The target is a bacterial PAS domain-containing protein.

Target sequence: MGTVKEAGDPRVRMWAPVGQAIALLLGPYAEVVLHDPDTDCILAIWHPMTAREPGDPSLLGELDALDPSARDVFGPYEKLLADGRRLSSVSAVLRGPDGGATAVLCVNLDRTPLEQAAAVLSAFGAPSAARPQPFSSRTGTSRSSTLSAPTCAMAAVRWSG

Starting minibinder sequence: SLEVRTAAEEARMLAVVDKARRHRLEARARGITDREARRRFVRAQLSPEDLEILDDAKHRIPI

Predicted structure:
């Protein structure tokens, strides 16, 4: 008998649109994972880098290393996978009203293709694309924009057995 | 800087991560609800060598 928590889980309903938005913006190079720290299971995953799916173990030994005390956002961490892929990773601890962690959102960005492209550009003597310098500290007042709220159901949740 | 792990090193790391996971679940089953107390419980179950591997795992696996 499988657990149905992902489909009706209020944490998935609340946070899946954020995970989906990040995954859409960064494309296939970003794996996004929403974790349940209480059961140590994956609640939702976008663009998995391995054969992981909702209901699988979170491998949350890393949460002990993330120091749960005061801060909510960790990283960016460099990661090097066994297959040679290099990642830049961040984790966000999502807390309920009592301050306790109710979910963790992780983003694993595969930097390997970007580094390969930079190496090709360097071999031809072309400079890497320069980043514009940040604007000055003066902050302009932005106007309110018309807000449009498309209705989009999340369908990425899977059952675990 | 990071260096690619051998298959044996990868397997050892995953075993340590899994061991830590099982101890965290054990702590919950014992009613240890405070997060810091659970962290101390888990780390007390691991050797210093295992703790070093566990602390490095954030650089080796996607979570």
């Amino acid at each position: 008998m499988g657990t149905v928590k992902e489909a009706g889980d209020p944490r998935v309903r609340m946070w899946a649109p954020v995970g989906q938005a990040i995954a859409l913006l960064l494309g296939p190079y970003a794996e996004v994972v929403l974790h349940d720290p209480d059961t140590d299971c994956i609640l939702a995953i976008w663009h998995p880098m391995t054969a992981r799916e909702p209901g699988d173990p979170s491998l949350l030994g890393e949460l002990d290393a993330l120091d749960p005390s005061a801060r909510d956002v960790f990283g960016p961490y460099e990661k090097l996978l066994a297959d040679g892929r290099r990642l830049s990773s961040v984790s966000a601890v999502l807390r309920g009203p009592d301050g306790g962690a109710t979910a963790v959102l992780c983003v694993n960005l595969d930097r390997t293709p970007l580094e390969q492209a930079a190496a090709v550009l360097s071999a031809f003597g072309a400079p890497s694309a320069a980043r514009p310098q940040p604007f000055s500290s003066r902050t302009g007042t932005s106007r309110s924009s018309t807000l449009s709220a498309p209705t989009c159901a999340m369908a990425a949740v899977r059952w675990s057995g | 800087s990071l260096e690619v792990r051998t298959a044996a090193e990868e397997a050892r790391m995953l075993a340590v991560v899994d061991k830590a996971r099982r101890h965290r679940l054990e702590a919950r089953a014992r009613g240890i609800t405070d997060r810091e107390a659970r962290r101390r419980f888990v780390r007390a179950q691991l050797s210093p060598e295992d703790l070093e591997i566990l602390d490095d795992a954030k650089h080796r696996i996607p979570i």

All structures and binding effects described here are computed predictions, and none is an experimental measurement.

## Trial 1: position 58

The first swap is K to Q at position 58, in the binder's third helix. K58 rests against target Y77, and its backbone hydrogen-bonds to target K79. Predicted affinity falls, so the starting design remains the baseline. Q58 only grazes target E62, Y77 and K79, and binder V4 loses contact with target L80. The lost packing and backbone bond probably account for the drop.

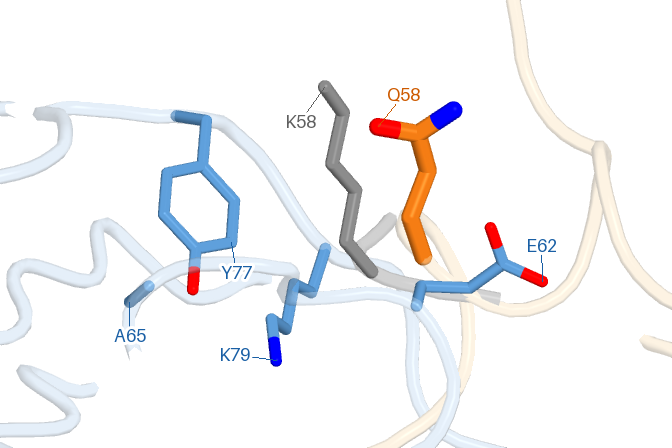
K to Q at position 58, with the old side chain in gray, the new one in orange, and target E62, A65, Y77 and K79 in blue. The close-ups each come from a single predicted structure, whose polar contacts are dashed; the text counts only contacts that most of the models share.

## Trial 2: position 2

In the binder's N-terminal loop, L to F at position 2 replaces a leucine lying across target E78, K79 and L80. The variant probably scores below the baseline and is set aside. F2 keeps only the L80 contact, and binder R28 stops packing against target D38. The rigid ring may follow this target strand less closely than leucine does.

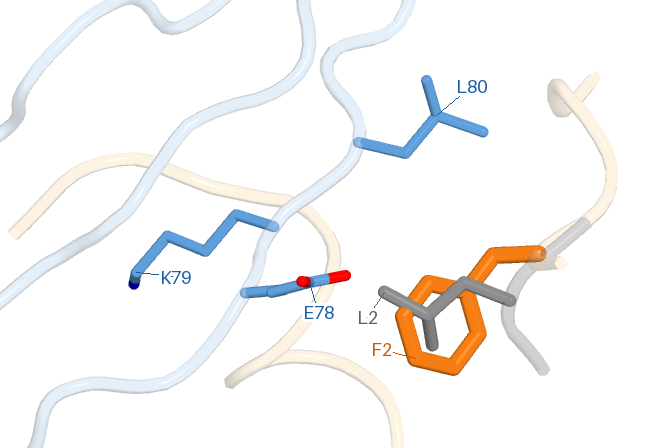
L to F at position 2, beside target E78, K79 and L80.

## Trial 3: positions 2 and 24

This trial pairs L to F at position 2 with R to H at position 24, in the first helix. L2 touches target E78 through L80, while R24 forms salt bridges with target D40 and D64 and hydrogen-bonds to the backbone of target L60. Predicted affinity is about unchanged, and the baseline stands.

In a shifted pose, F2 again touches only L80, and H24 hydrogen-bonds to target D40 and meets target L59 and E62. Elsewhere the first helix gains some contacts and gives up others, so the effects may cancel.

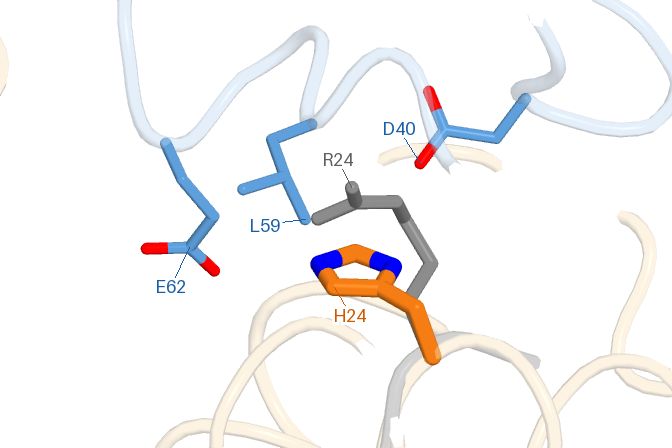
R to H at position 24 near target D40, L59 and E62, with the old binder overlaid on the new pose.

## Trial 4: positions 39 and 54

The swaps are R to F at position 39, in the second helix, and L to Q at position 54, in the third. R39 lies against target D64 and hydrogen-bonds to its backbone, whereas L54 has no stable target contact. The pair scores level with the baseline and is not kept. F39 covers target D64, A65 and P68, and Q54 brushes target G61. Broader packing may offset the missing hydrogen bond.

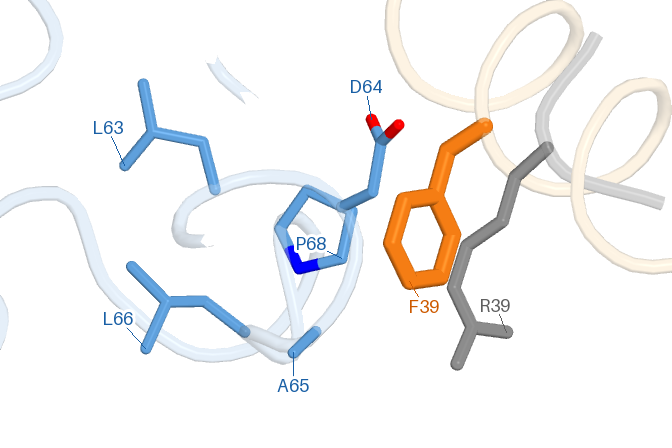
R to F at position 39, with target D64, A65 and P68 among the residues shown.

## Trial 5: position 5

R to L at position 5 changes an N-terminal loop residue that makes no lasting contact with the target. Predicted affinity rises, and this variant becomes the baseline. L5 makes no lasting contact either, so direct interactions do not explain the gain.

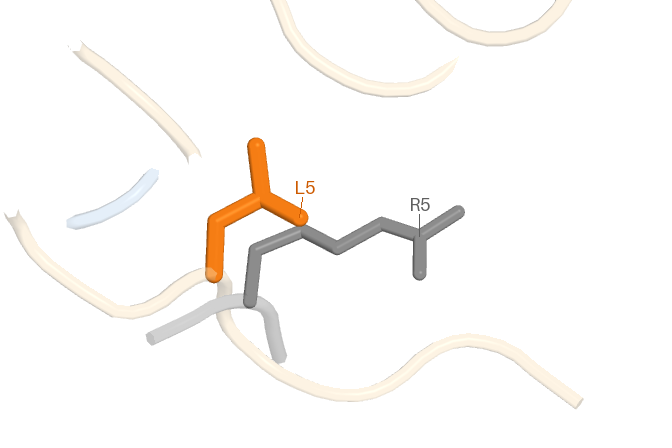
R to L at position 5, with no target residue near enough to draw.

## Trial 6: position 60

R to E at position 60 reverses a charge in the third helix, where R60 only skims target K79, L80 and L81. The variant scores far below the baseline and is dropped. It cannot be placed reliably on the target, so its contacts are unknown. An acid near target K79 might look attractive, but the wider site carries many acidic residues, and charge repulsion is one possible cause.

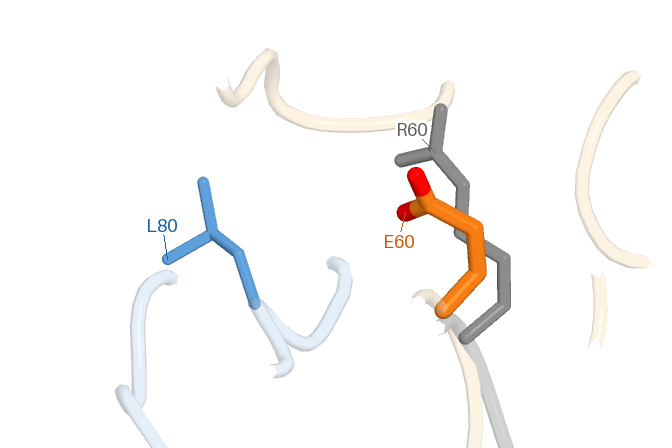
R to E at position 60, near target L80.

## Trial 7: positions 2 and 62

Both terminal loops change, through L to V at position 2 and P to I at position 62. In the baseline, L2 contacts target L80 and P62 contacts target L81. Predicted affinity falls sharply, and neither swap is retained. No dependable binding pose emerges. Proline restricts the backbone and may hold the binder's tail in shape, although the shorter side chain at position 2 could also contribute.

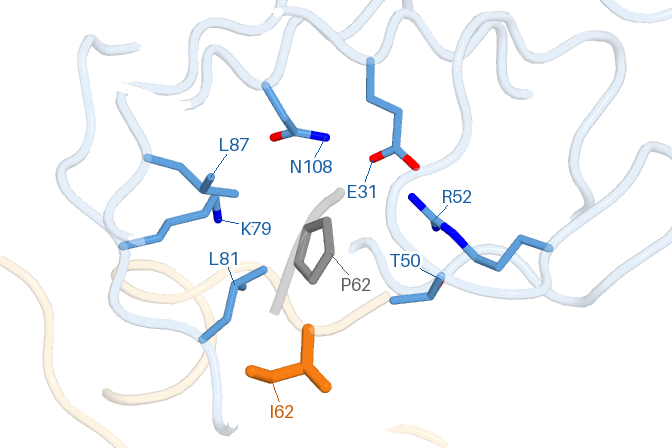
P to I at position 62, overlaid on the earlier design's pose near target T50, R52, L81 and L87.

## Trial 8: positions 21 and 24

The first helix receives R to H at position 21 and R to W at position 24. R21 hydrogen-bonds to the backbones of target T39 and D40 and packs against target D40 and P57, while R24 forms a salt bridge with D40. The variant scores far above the baseline and replaces it.

H21 preserves the contacts of R21. W24 trades the salt bridge for a hydrogen bond to the backbone of target D38 and packing against target D40 and G61. The pose shifts: binder V4 moves from target L80 and A82 to D83, and binder L5 gains packing and a backbone-to-backbone bond with A82. Rings that offer both a flat face and a hydrogen-bond donor may suit this edge of the target, though neither swap can be credited alone.

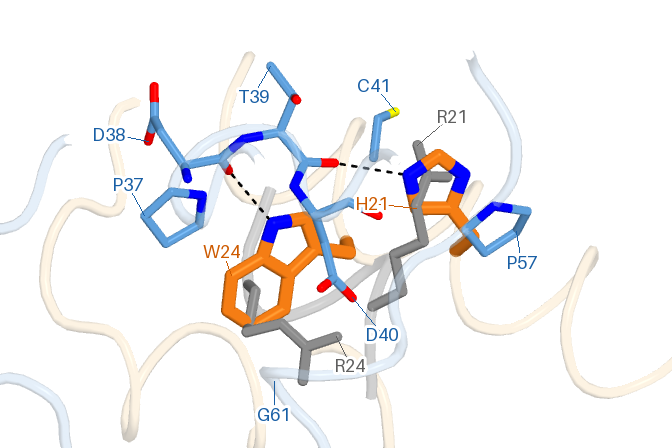
R to H at position 21 and R to W at position 24, with target D38, T39, D40, P57 and G61.

## Trial 9: positions 21 and 63

H to Q at position 21 accompanies I to P at position 63. H21 engages target T39, D40 and P57. The terminal I63 sits among target H35, L60, L63, Y77, K79 and C106, with its backbone bonded to target N108. Predicted affinity falls, leaving the baseline in place.

Q21 touches target P57 and L59 but lacks the bonds to the T39 and D40 backbones. P63 gains a backbone bond to target R52 and contact with target S89, yet leaves H35, K79 and both target leucines. Losses at either position could explain the result.

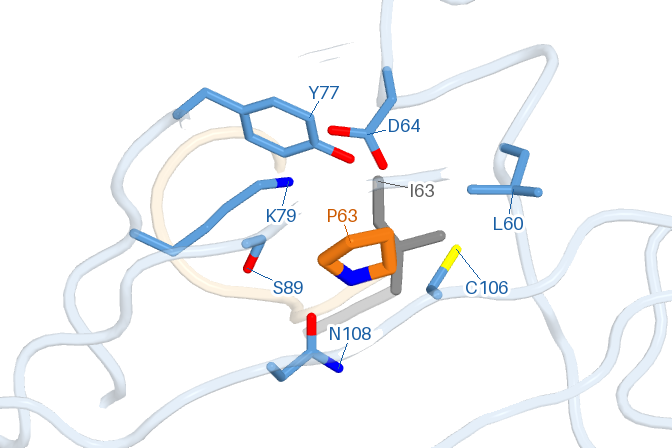
I to P at position 63, among target L60, Y77, S89, C106 and N108.

## Trial 10: positions 18 and 62

Here the swaps are D to F at position 18, in the first helix, and P to R at position 62. D18 scarcely reaches target P57, while P62 nestles against target T50, R52 and L81 and bonds to R52 through its backbone. This design scores below the baseline and is discarded.

F18 now rests on P57, and R62 adds contacts that include a salt bridge to target E31. However, R62 also brings positive charge close to target R52, the pose shifts, and binder I63 loses target K79. These costs may outweigh the added contacts.

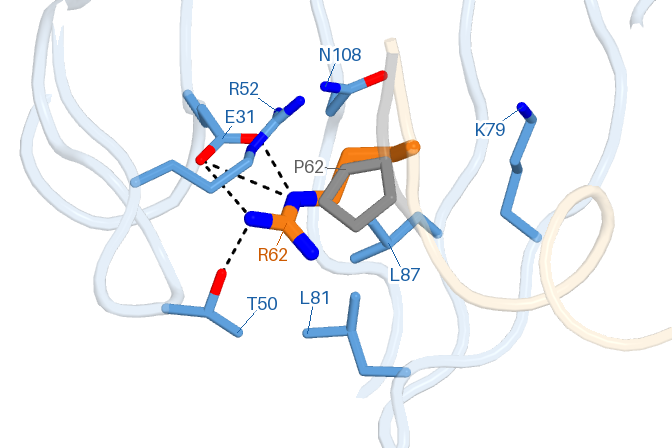
P to R at position 62, surrounded by target E31, T50, R52, L81, L87 and N108.

## Trial 11: positions 2 and 58

L to F at position 2 is combined with K to R at position 58. L2 touches target L80, and the K58 backbone bonds to target K79. Predicted affinity holds about steady, and the baseline is unchanged. F2 leaves L80 and only brushes target W159 and S160. R58 keeps the K79 bond and adds packing and a hydrogen bond with target L63, which may compensate.

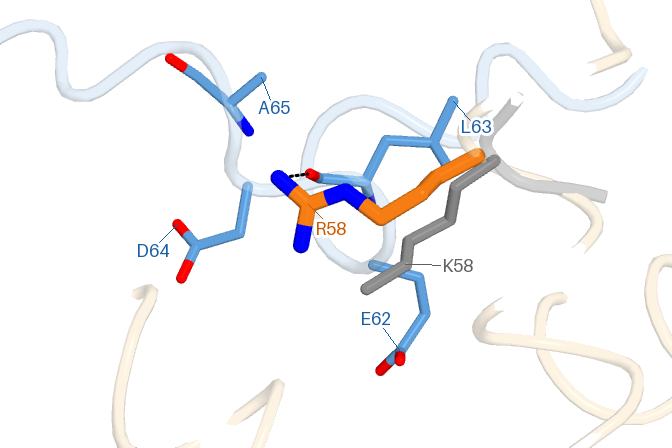
K to R at position 58, alongside target E62, L63, D64 and A65.

## Trial 12: positions 18 and 63

This trial makes D to K at position 18 and I to Q at position 63. D18 has only a glancing contact with target P57, whereas I63 occupies the pocket that includes target L60, L63, Y77 and C106. Predicted affinity rises, and both swaps enter the baseline.

K18 has no stable partner. Q63 still packs against target L60, L63 and C106, and it hydrogen-bonds to target K79 and the backbone of target S58, while its own backbone bonds to target H35. Glutamine may satisfy the pocket's polar groups, and K18 may improve the charge match with an acidic site, but the trial does not separate these effects.

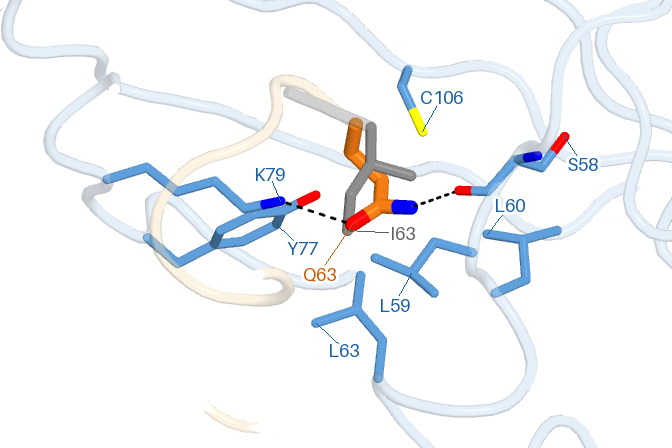
I to Q at position 63, with target S58, L60, L63, Y77, K79 and C106.

## Trial 13: positions 39 and 58

R to D at position 39 and K to T at position 58 alter two partners of target E62. R39 forms a salt bridge with it, and K58 lies against it while bonding to target K79. The variant scores below the baseline and is not adopted. D39 has no steady contact, and T58 retains only the backbone bond to K79. The pose shifts, taking binder V4 and L5 off target D83 and A82. Losing the hold on E62 is a plausible cause.

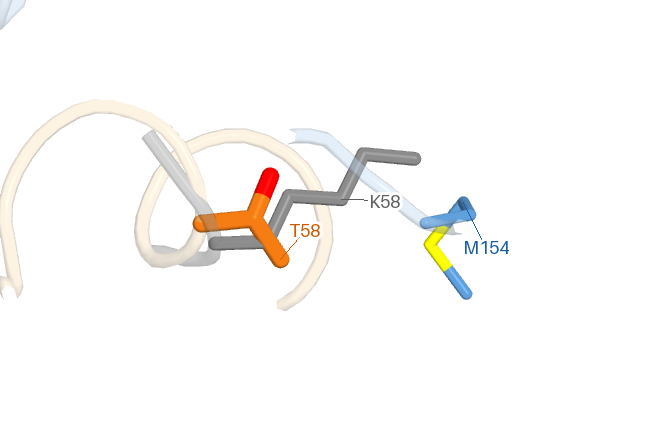
K to T at position 58 with target M154, the old binder superposed on the new pose.

## Trial 14: positions 58 and 63

K to Q at position 58 is tested with Q to L at position 63. K58 contacts target E62 and K79, and Q63 bonds to target H35, S58 and K79 from within its pocket. There is little change in predicted affinity, so the baseline stays.

Binder Q58 packs against target L59, G61, E62 and W159 and, unlike in trial 1, keeps the K79 backbone bond. Binder L63 meets target L60, Y77 and C106, with a backbone bond to target N108. The new packing may balance the lost polar contacts, including the bridge from binder R39 to target E62.

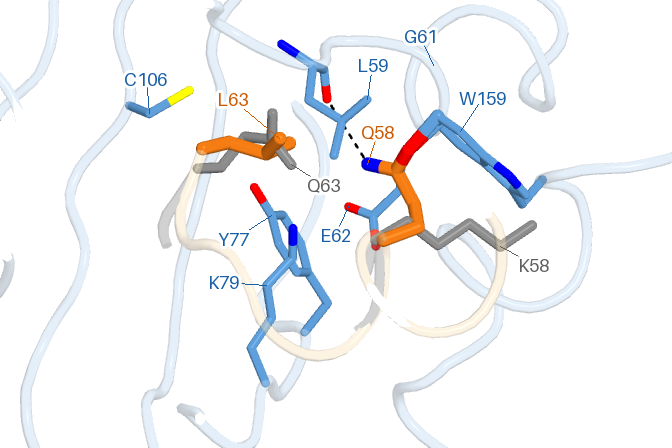
Q to L at position 63 and K to Q at position 58, near target L59, E62, Y77, K79 and C106.

## Trial 15: positions 4 and 5

The N-terminal loop takes V to D at position 4 and L to F at position 5. V4 touches target D83, and L5 packs against target A82 and pairs with its backbone. Predicted affinity falls, and the swaps are left behind. Neither new residue holds a target contact, and binder H59 loses its backbone pairing with target L80. Repulsion between D4 and target D83, or the bulk of F5, may dislodge the loop.

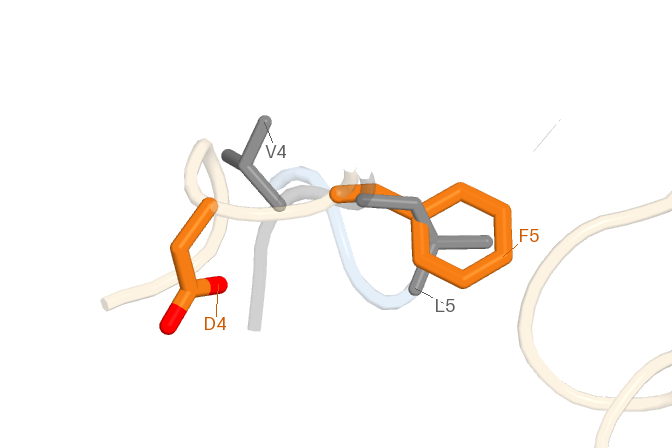
V to D at position 4 and L to F at position 5, with the old binder overlaid on the new pose and no target residue close enough to show.

## Trial 16: positions 21 and 62

H to A at position 21 is paired with P to R at position 62. H21 engages target T39, D40 and P57, while P62 touches target T50, L81 and L87 and bonds to target R52. The design scores far below the baseline, which is retained. No pose is predicted with confidence. Alanine cannot make histidine's side-chain hydrogen bonds, and arginine lacks proline's rigidity, so two separate anchors may weaken together.

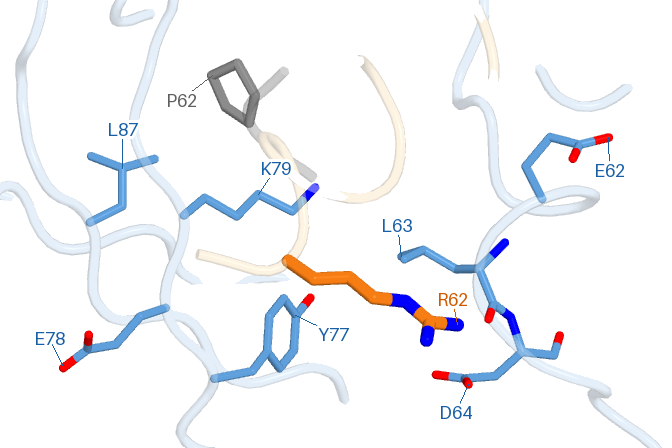
P to R at position 62, superposed on the earlier design's pose, with target E62, Y77, K79 and L87 among those drawn.

## Trial 17: positions 57 and 59

A to Y at position 57 and H to W at position 59 enlarge two residues of the third helix. A57 just reaches target L59, and H59 pairs backbone to backbone with target L80. Predicted affinity falls, and the baseline carries on. Y57 finds no stable partner, W59 only skims target E78 through L80, and binder Q63 loses target S58 and L60. The larger rings may keep the helix end from seating against the target strand.

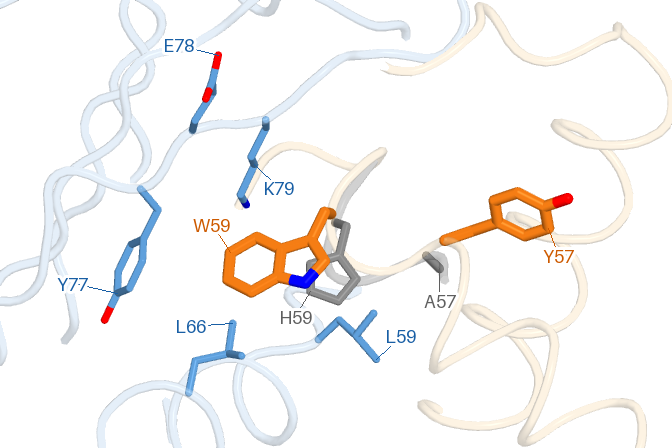
H to W at position 59 and A to Y at position 57, with target L59, L66, Y77, E78 and K79.

## Trial 18: position 28

R to K at position 28 changes a first-helix residue that lies against target D38 and T39 and forms a salt bridge with D38. The variant scores on a par with the baseline and is not carried forward. K28 reproduces those contacts, suggesting that either long, positive side chain serves here.

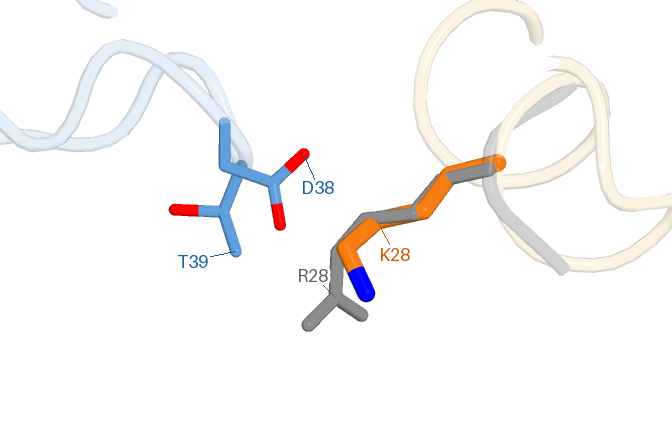
R to K at position 28, next to target D38 and T39.

## What the predictions favor

The best design is the baseline set in trial 12, with predicted affinity far above that of the start. It differs from the start by L5, K18, H21, W24 and Q63.

Its sequence: SLEVLTAAEEARMLAVVKKAHRHWLEARARGITDREARRRFVRAQLSPEDLEILDDAKHRIPQ

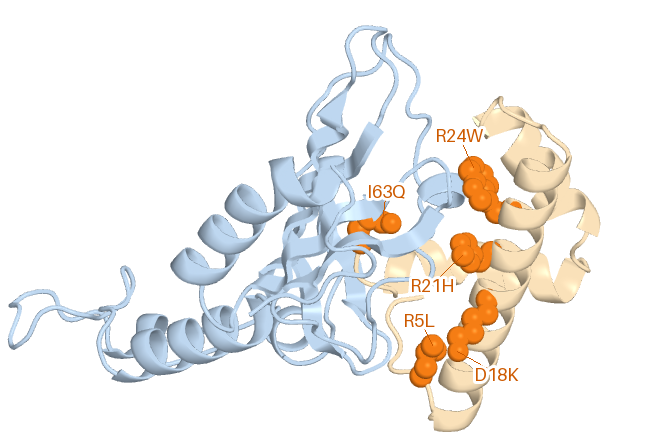
The whole final complex, with the target in pale blue, the binder in pale orange and side chains that differ from the start as orange spheres.

The predictions favor a binder that meets the target's D38 to D40 segment with rings able to both pack and hydrogen-bond, as H21 and W24 do. Positive side chains complement the nearby acids: binder R28 (or lysine) and R38 pair with target D38, and binder R39 and R43 with target E62.

Along the target's K79 to D83 stretch, the modelled interface relies on backbone bonds from binder positions 5, 58, 59 and 61, supported by aliphatic L2, V4 and L5. At the tail, the predictions favor proline at position 62 and, at position 63, a side chain that reaches target L60 and C106. Glutamine does so while adding hydrogen bonds, and leucine scores similarly when paired with Q58.

The clearest single swap to avoid is R to E at position 60. On the evidence of paired swaps, the predictions also disfavor acids at binder positions 4 and 39, bulky rings at 5, 57 and 59, glutamine or alanine at 21, and replacement of P62. Extra contacts alone do not ensure higher predicted affinity, and the favored designs keep their backbone bonds while matching the site's charge.